Biochemist: The target is the restriction system protein Mrr-like N-terminal domain-containing protein from Poribacteria bacterium.

Target sequence: MSITGKKELEKPILEILADGKEWERMALVVELASRLSLTDAELSEGLGGRHAETISKSKLYRYANRAMEDLQVDGFIENPEHGIWRIKT

Starting nanobody, numbered sequentially: QVQLVESGGGLVQPGGSLRLSCAASRSISDFLIMGWYRQAPGKERESVASHRLYRKAEYADSVKGRFTISRDNAKNTVYLQMNSLKPEDTAVYYCTTTLSLREPRSWGQGTQVTVSS

Co-folded model of the target and the binder:
């Protein structure tokens, strides 16, 4: 599955956070990659056609962060501690 | 594109109940936000009930405890149960949904609810 934008990640992120537990950012992104069945090649795709040598430089990570910001602003999720995320109560 | 069709409106006496239905053209499990708005003559459209996926429903203060939003995924239908109706609830009720953030909402055509003796 090739990631084309942050909109594709909105529902999958919510599904991960639906259990109400706190998630560390990288753990959430790794779980997201697993649920989307991303290949190593897809995980190595960076923005602008660049190679991503780490997950933090991948399209997945960048778009997931953007989707999480939108979800937070729109009242779905919250950031109770630095780097920790959960569904908003 | 999502098509939304409301039904269940009508004329009811004060203290009565109505259940509005909103049939969707696609799986409602895809909806990030489901909502009901209403517009009375000469007034601005206002939110009545809103349900963000996986959160508790939120309601306008004027309807709390009387109205309940719900969904039936098997029927692809969103409901608004309206109890203890008052004349002030008279309005056209609209179902709305958001599939993706930062995209325009989808709206139904509306269904008239009239609460009168």
């Amino acid at each position: 599955m090739s990631i084309t934008g942050k909109k594709e990640l909105e529902k999958p992120i919510l599904e991960i956070l639906a259990d109400g537990k706190e998630w560390e950012r990288m753990a959430l992104v790794v779980e997201l990659a697993s649920r989307l069945s991303l290949t190593d090649a897809e995980l190595s795709e960076g923005l602008g056609g660049r190679h991503a040598e780490t997950i933090s430089k991948s399209k997945l990570y960048r778009y997931a962060n953007r989707a999480m910001e939108d979800l937070q602003v729109d009242g779905f999720i919250e950031n109770p501690e630095h780097g920790i995320w959960r569904i908003k109560t | 594109q999502v098509q939304l069709v409301e039904s269940g409106g009508g004329l009811v006496q004060p203290g009565g109940s109505l259940r509005l239905s909103c049939a969707a053209s696609r799986s409602i499990s895809d909806f990030l936000i489901m909502g009901w708005y209403r517009q009375a003559p000469g007034k601005e459209r206002e939110s009545v009930a809103s349900h963000r996926l996986y959160r508790k429903a939120e309601y306008a203060d004027s309807v709390k405890g009387r109205f309940t939003i719900s969904r039936d995924n098997a029927k692809n239908t969103v409901y608004l149960q309206m109890n203890s109706l008052k004349p002030e609830d008279t309005a056209v009720y609209y179902c709305t949904t958001t599939l993706s953030l930062r995209e325009p909402r989808s709206w139904g055509q509306g269904t008239q609810v009239t609460v009168s003796s």

Structural biologist: Every structure and binding effect we discuss is a computational prediction, not a measurement.

Biochemist: In the binder's CDR3, S100 hydrogen-bonds to target E10. Does S100Y hold the target more tightly?

Structural biologist: Seemingly yes; its predicted grip is far tighter, and it becomes the parent. Tyrosine gives up that bond and lies against target K7, while binder E103 stops packing there but keeps its salt bridge. The ring probably gains by covering the lysine's hydrocarbon stretch.

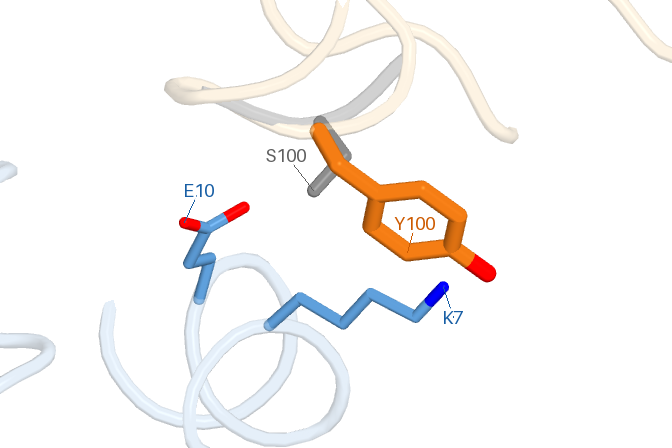
S100Y near target K7 and E10, with the old side chain gray, the new orange and target residues blue. Only one of the repeated predictions is pictured each time, with dashes for its possible hydrogen bonds; the text goes by what most predictions agree on, which may be fewer bonds.

Biochemist: In CDR2, R55 hydrogen-bonds to the backbone of target G75, K88 and T89, and touches F76 and K88. Does R55H weaken or strengthen the association?

Structural biologist: Neither, as modelled, so the parent stays. Histidine bonds to the backbone of target F76 and K88 and touches F76 and I87, while binder L53 loses target L14. The exchanges apparently balance.

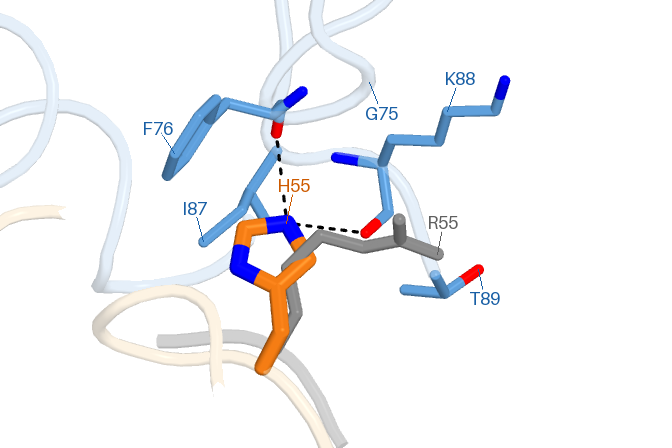
R55H with target G75, F76, I87, K88 and T89.

Biochemist: Binder Y54 rests against target L14, E15, A18 and I87, binder K56 has no steady partner, and binder E103 pairs with target K7. True or false: Y54F with K56R and E103D would outperform the parent.

Structural biologist: False, a tie is predicted, and the parent remains. F54 keeps the same neighbors, R56 stays unengaged and D103 retains the salt bridge, as suits such conservative mutations.

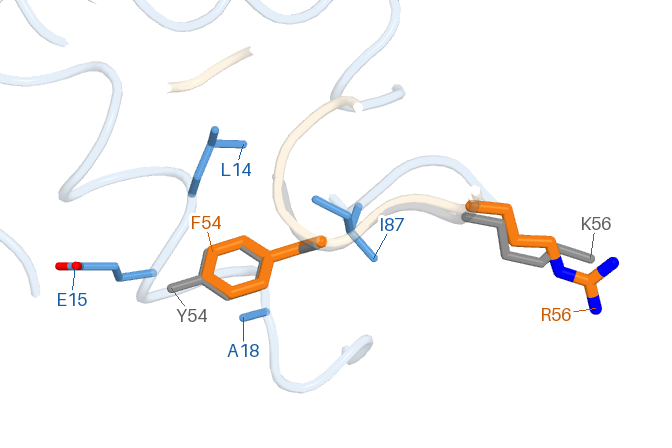
Y54F and K56R with target L14, E15, A18 and I87.

Biochemist: Does Y54F alone, on that same patch, hold on more tightly?

Structural biologist: Seemingly not; the computed grip is similar, so the parent stands. The ring keeps its contacts, suggesting the hydroxyl adds little.

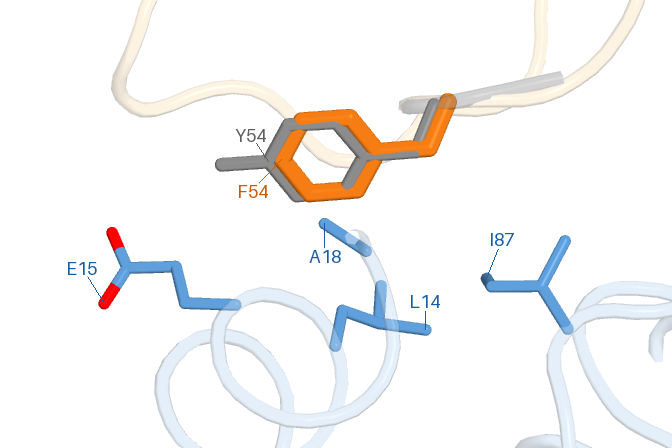
Y54F beside target L14, E15, A18 and I87.

Biochemist: In CDR2, R52 bonds to target D74's backbone and touches F76, while L53 meets target L14. In CDR3, L101 nestles among target E10, D70, L71, D74 and F76, its backbone bonding to E10. Do R52F, L53Y and L101R together weaken or strengthen binding?

Structural biologist: They greatly weaken predicted binding, and no reliable pose emerges. Arginine may fit poorly in leucine's partly hydrophobic site, but either new ring could also be responsible.

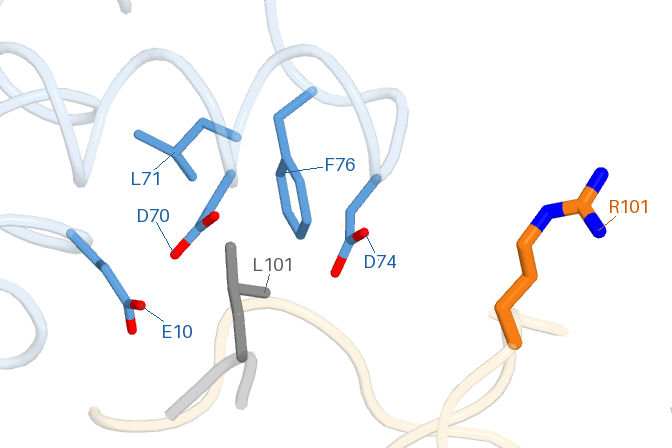
L101R laid onto the parent's pose, with target E10, D70, L71, D74 and F76.

Biochemist: True or false: changing only that leucine, with L101M, would beat the parent.

Structural biologist: False, it is expected to bind far worse. Methionine keeps the other contacts but loses target L71, and new packing by binder R52 on target G75 and binder E103 on target K7 doesn't compensate. Leucine's branched shape probably matters beyond simple hydrophobicity.

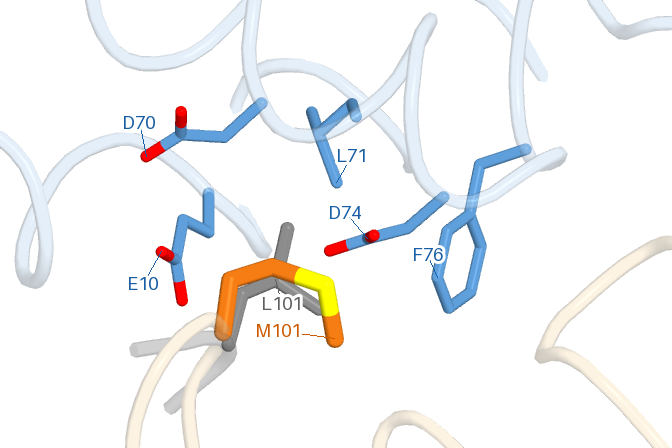
L101M among target E10, D70, L71, D74 and F76.

Biochemist: Binder R52 contacts target D74 and F76, Y54 covers the patch around target L14, and Y100 lies on target K7. Does a design with R52L, Y54W and Y100F hold tighter?

Structural biologist: Seemingly not; its predicted grip loosens sharply, and its placement is uncertain. Lost charge at 52 or extra bulk at 54 might explain it, though neither is isolated.

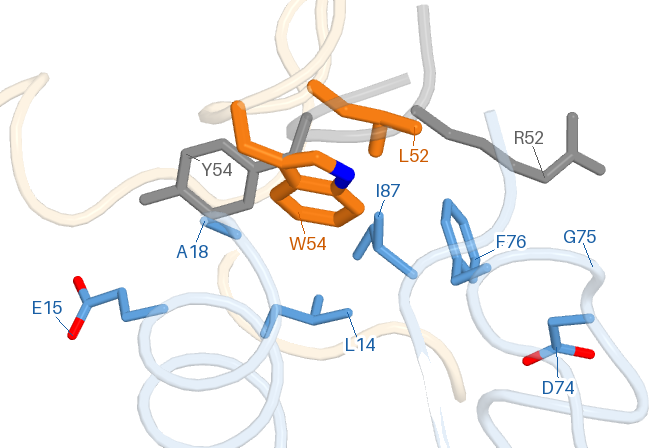
Y54W and R52L with target L14, E15, A18, D74, G75, F76 and I87.

Biochemist: In CDR1, D30 forms a salt bridge with target K11. Does D30N weaken or strengthen the association?

Structural biologist: It weakens it in the prediction. Asparagine still hydrogen-bonds to K11, and binder R52 picks up target G75. Since the side chain's size hardly changes, the missing negative charge is the likely cause.

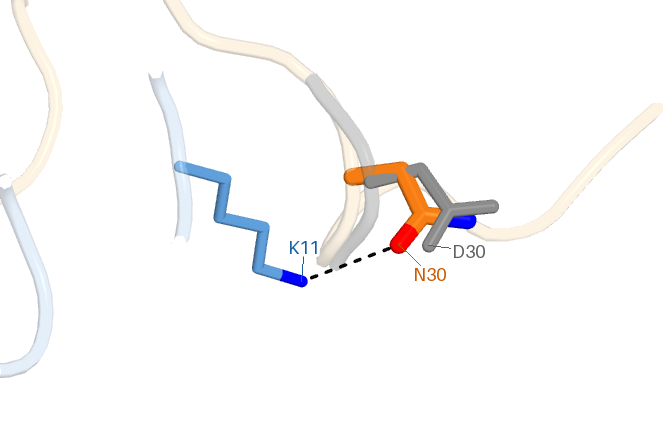
D30N beside target K11.

Biochemist: Binder S29's backbone bonds to target K11, and L53 touches target L14. In CDR3, R102 lies against target D70 and forms salt bridges with D70 and D74. True or false: S29G, L53E and R102M together would outperform the parent.

Structural biologist: False, computed binding is far poorer, with no trustworthy pose. Losing the salt bridges could contribute, as could a more flexible CDR1 or a charge beside target L14.

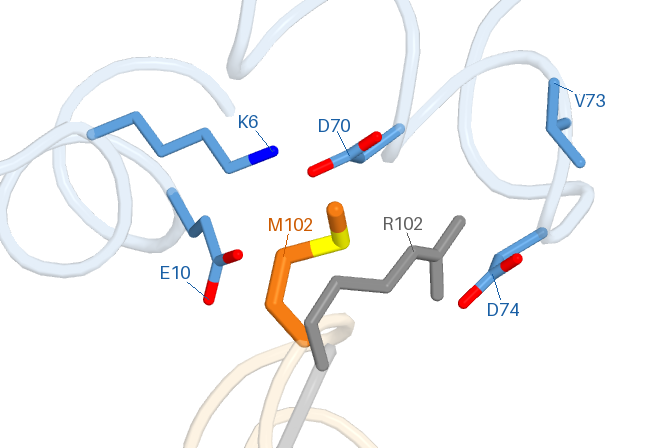
R102M laid onto the parent's pose, with target K6, E10, D70, V73 and D74.

Biochemist: Does R102M alone, at that acidic pair, tighten the hold?

Structural biologist: Seemingly not; the modelled hold is much looser, again without a settled pose. This mutation suffices for a large loss, probably because neutral methionine cannot pair with the target's carboxylates.

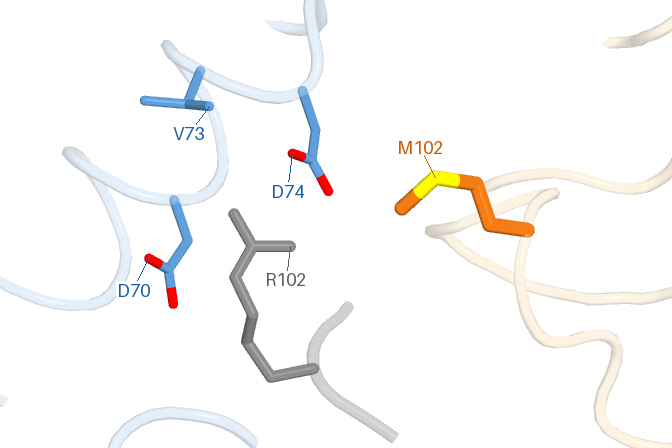
R102M laid onto the parent's pose, with target D70, V73 and D74.

Biochemist: Take S29Q, R52Y and L101N, where the parent touches target K11, D74 and the site around L71, respectively. Is the association weaker or stronger?

Structural biologist: Far weaker, by prediction, and the contacts cannot be assigned reliably. Polar asparagine seems a poor substitute for leucine, although the other mutations may share the blame.

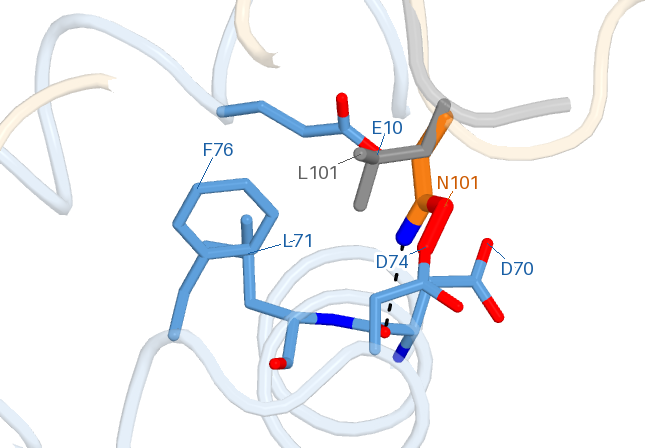
L101N with target E10, D70, L71, D74 and F76.

Biochemist: S29R, Y54E and L101R replace residues facing target K11, the L14 patch and the L71 site. True or false: this design would bind better than the parent.

Structural biologist: False, it is predicted to fall far short, with no convincing arrangement on the target. Putting charges at two packing positions is a plausible cause. The parent still carries only S100Y.

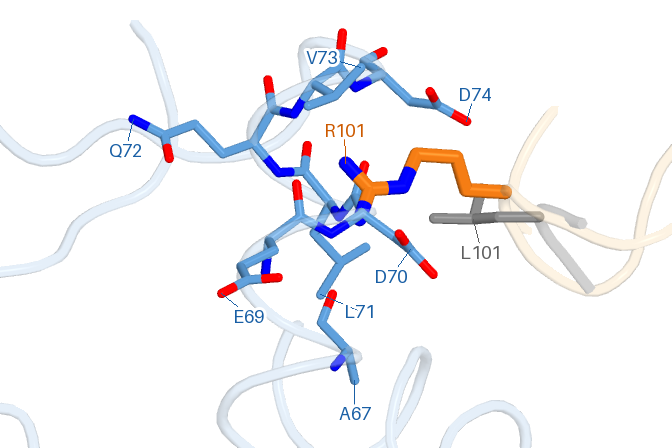
L101R laid onto the parent's pose, with target residues including D70, L71 and D74.

Biochemist: Back in CDR2, R52 and R55 bond to the target's backbone and touch its F76, while Y54 covers the L14 patch. Does combining R52K, Y54F and R55H tighten the grip?

Structural biologist: Seemingly yes; predicted binding improves, and this becomes the parent. K52 loses the bond to target D74 and rests against G75 and F76. F54 leaves target I87, which H55 touches while bonding to the backbone of target F76 and K88. Binder L101 gains a backbone hydrogen bond to target K6. Y54F and R55H each tie alone, but R52K never appears alone, so the gain could reflect lysine or the combination.

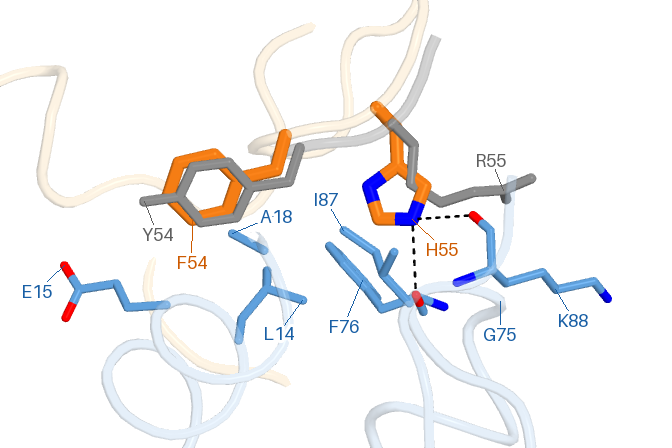
R55H and Y54F with target L14, E15, A18, G75, F76, I87 and K88.

Biochemist: In CDR1, M34 makes no lasting contact with the target. Does M34V weaken or strengthen the association?

Structural biologist: It strengthens the computed association and is carried forward. Valine has no steady target partner either, so contacts don't explain the gain. It might help position the loops from within the nanobody.

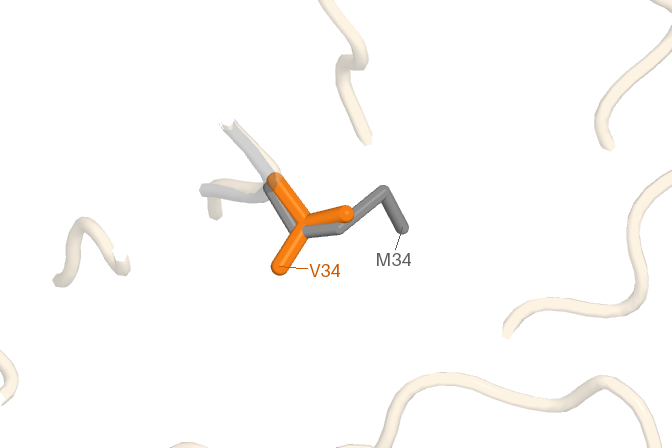
M34V, with no target residue close enough to draw.

Biochemist: Binder Y100 leans on target K7. True or false: Y100F would outperform this parent.

Structural biologist: False, the two are predicted to tie, so tyrosine stays. Phenylalanine also covers K7, suggesting the ring matters more than the hydroxyl.

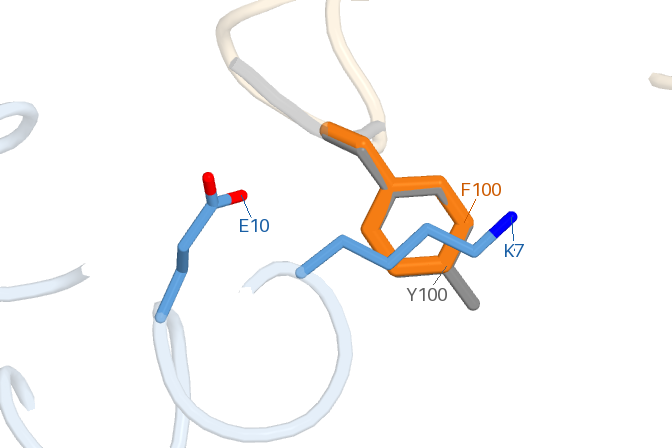
Y100F near target K7 and E10.

Biochemist: S29 bonds to target K11, Y100 covers target K7, and R102 pairs with target D70 and D74. Do S29T, Y100F and R102Y together give a tighter hold?

Structural biologist: Seemingly not; the modelled hold is far looser. T29 and F100 keep their contacts. Y102 touches D70 and hydrogen-bonds to D74, but the salt bridges vanish. Binder L53 also loses target L14, and binder L101 its bond to target K6. Given R102M, lost charge is the leading suspect, though R102Y isn't isolated.

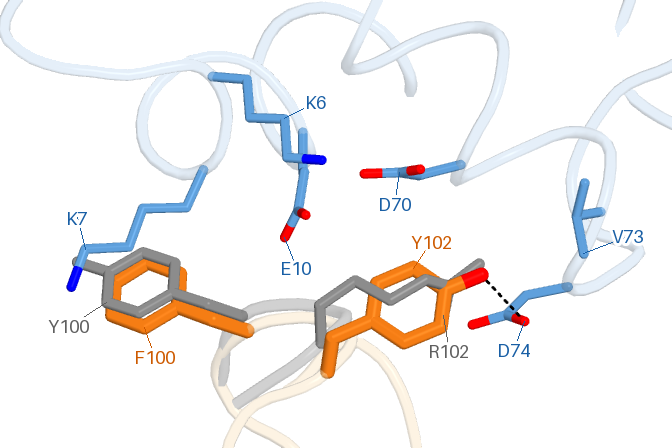
R102Y and Y100F with target K6, K7, E10, D70, V73 and D74.

Biochemist: Which design is best overall?

Structural biologist: The one carrying M34V, R52K, Y54F, R55H and S100Y. It has a confidently modelled interface and is predicted to bind far better than the start.

Its sequence: QVQLVESGGGLVQPGGSLRLSCAASRSISDFLIVGWYRQAPGKERESVASHKLFHKAEYADSVKGRFTISRDNAKNTVYLQMNSLKPEDTAVYYCTTTLYLREPRSWGQGTQVTVSS

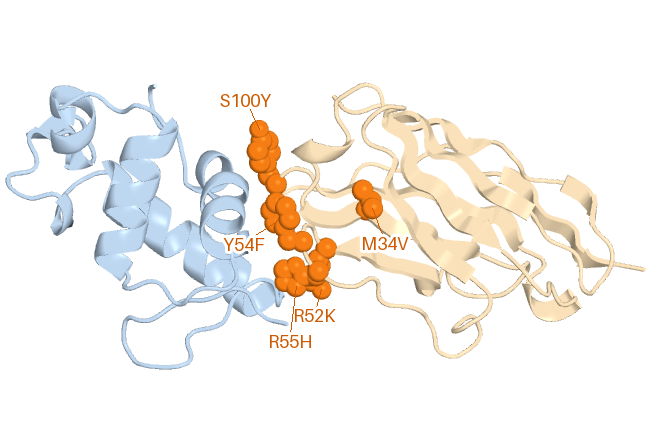
The final complex, with the target pale blue, the binder pale orange and side chains that differ from the start as orange spheres.

Biochemist: What does this target want from a binder?

Structural biologist: In CDR3, the predictions favor an aromatic ring at 100 against target K7, leucine at 101 reaching target L71 and F76, and arginine at 102 pairing with target D70 and D74. In CDR1, they favor aspartate at 30 for target K11, and valine at 34, away from the contacts.

In CDR2, they favor K52, F54 and H55 together, covering the target from F76 to L14. Position 54 accepts tyrosine or phenylalanine, and 55 arginine or histidine. Keeping 52 positive looks prudent, though its neutral replacements appear only alongside other mutations.

They argue against neutralizing 30 or 102 and against replacing L101, even with methionine. Less certainly, they discourage acidic residues at 53 and 54, where the binder meets the target's L14 patch.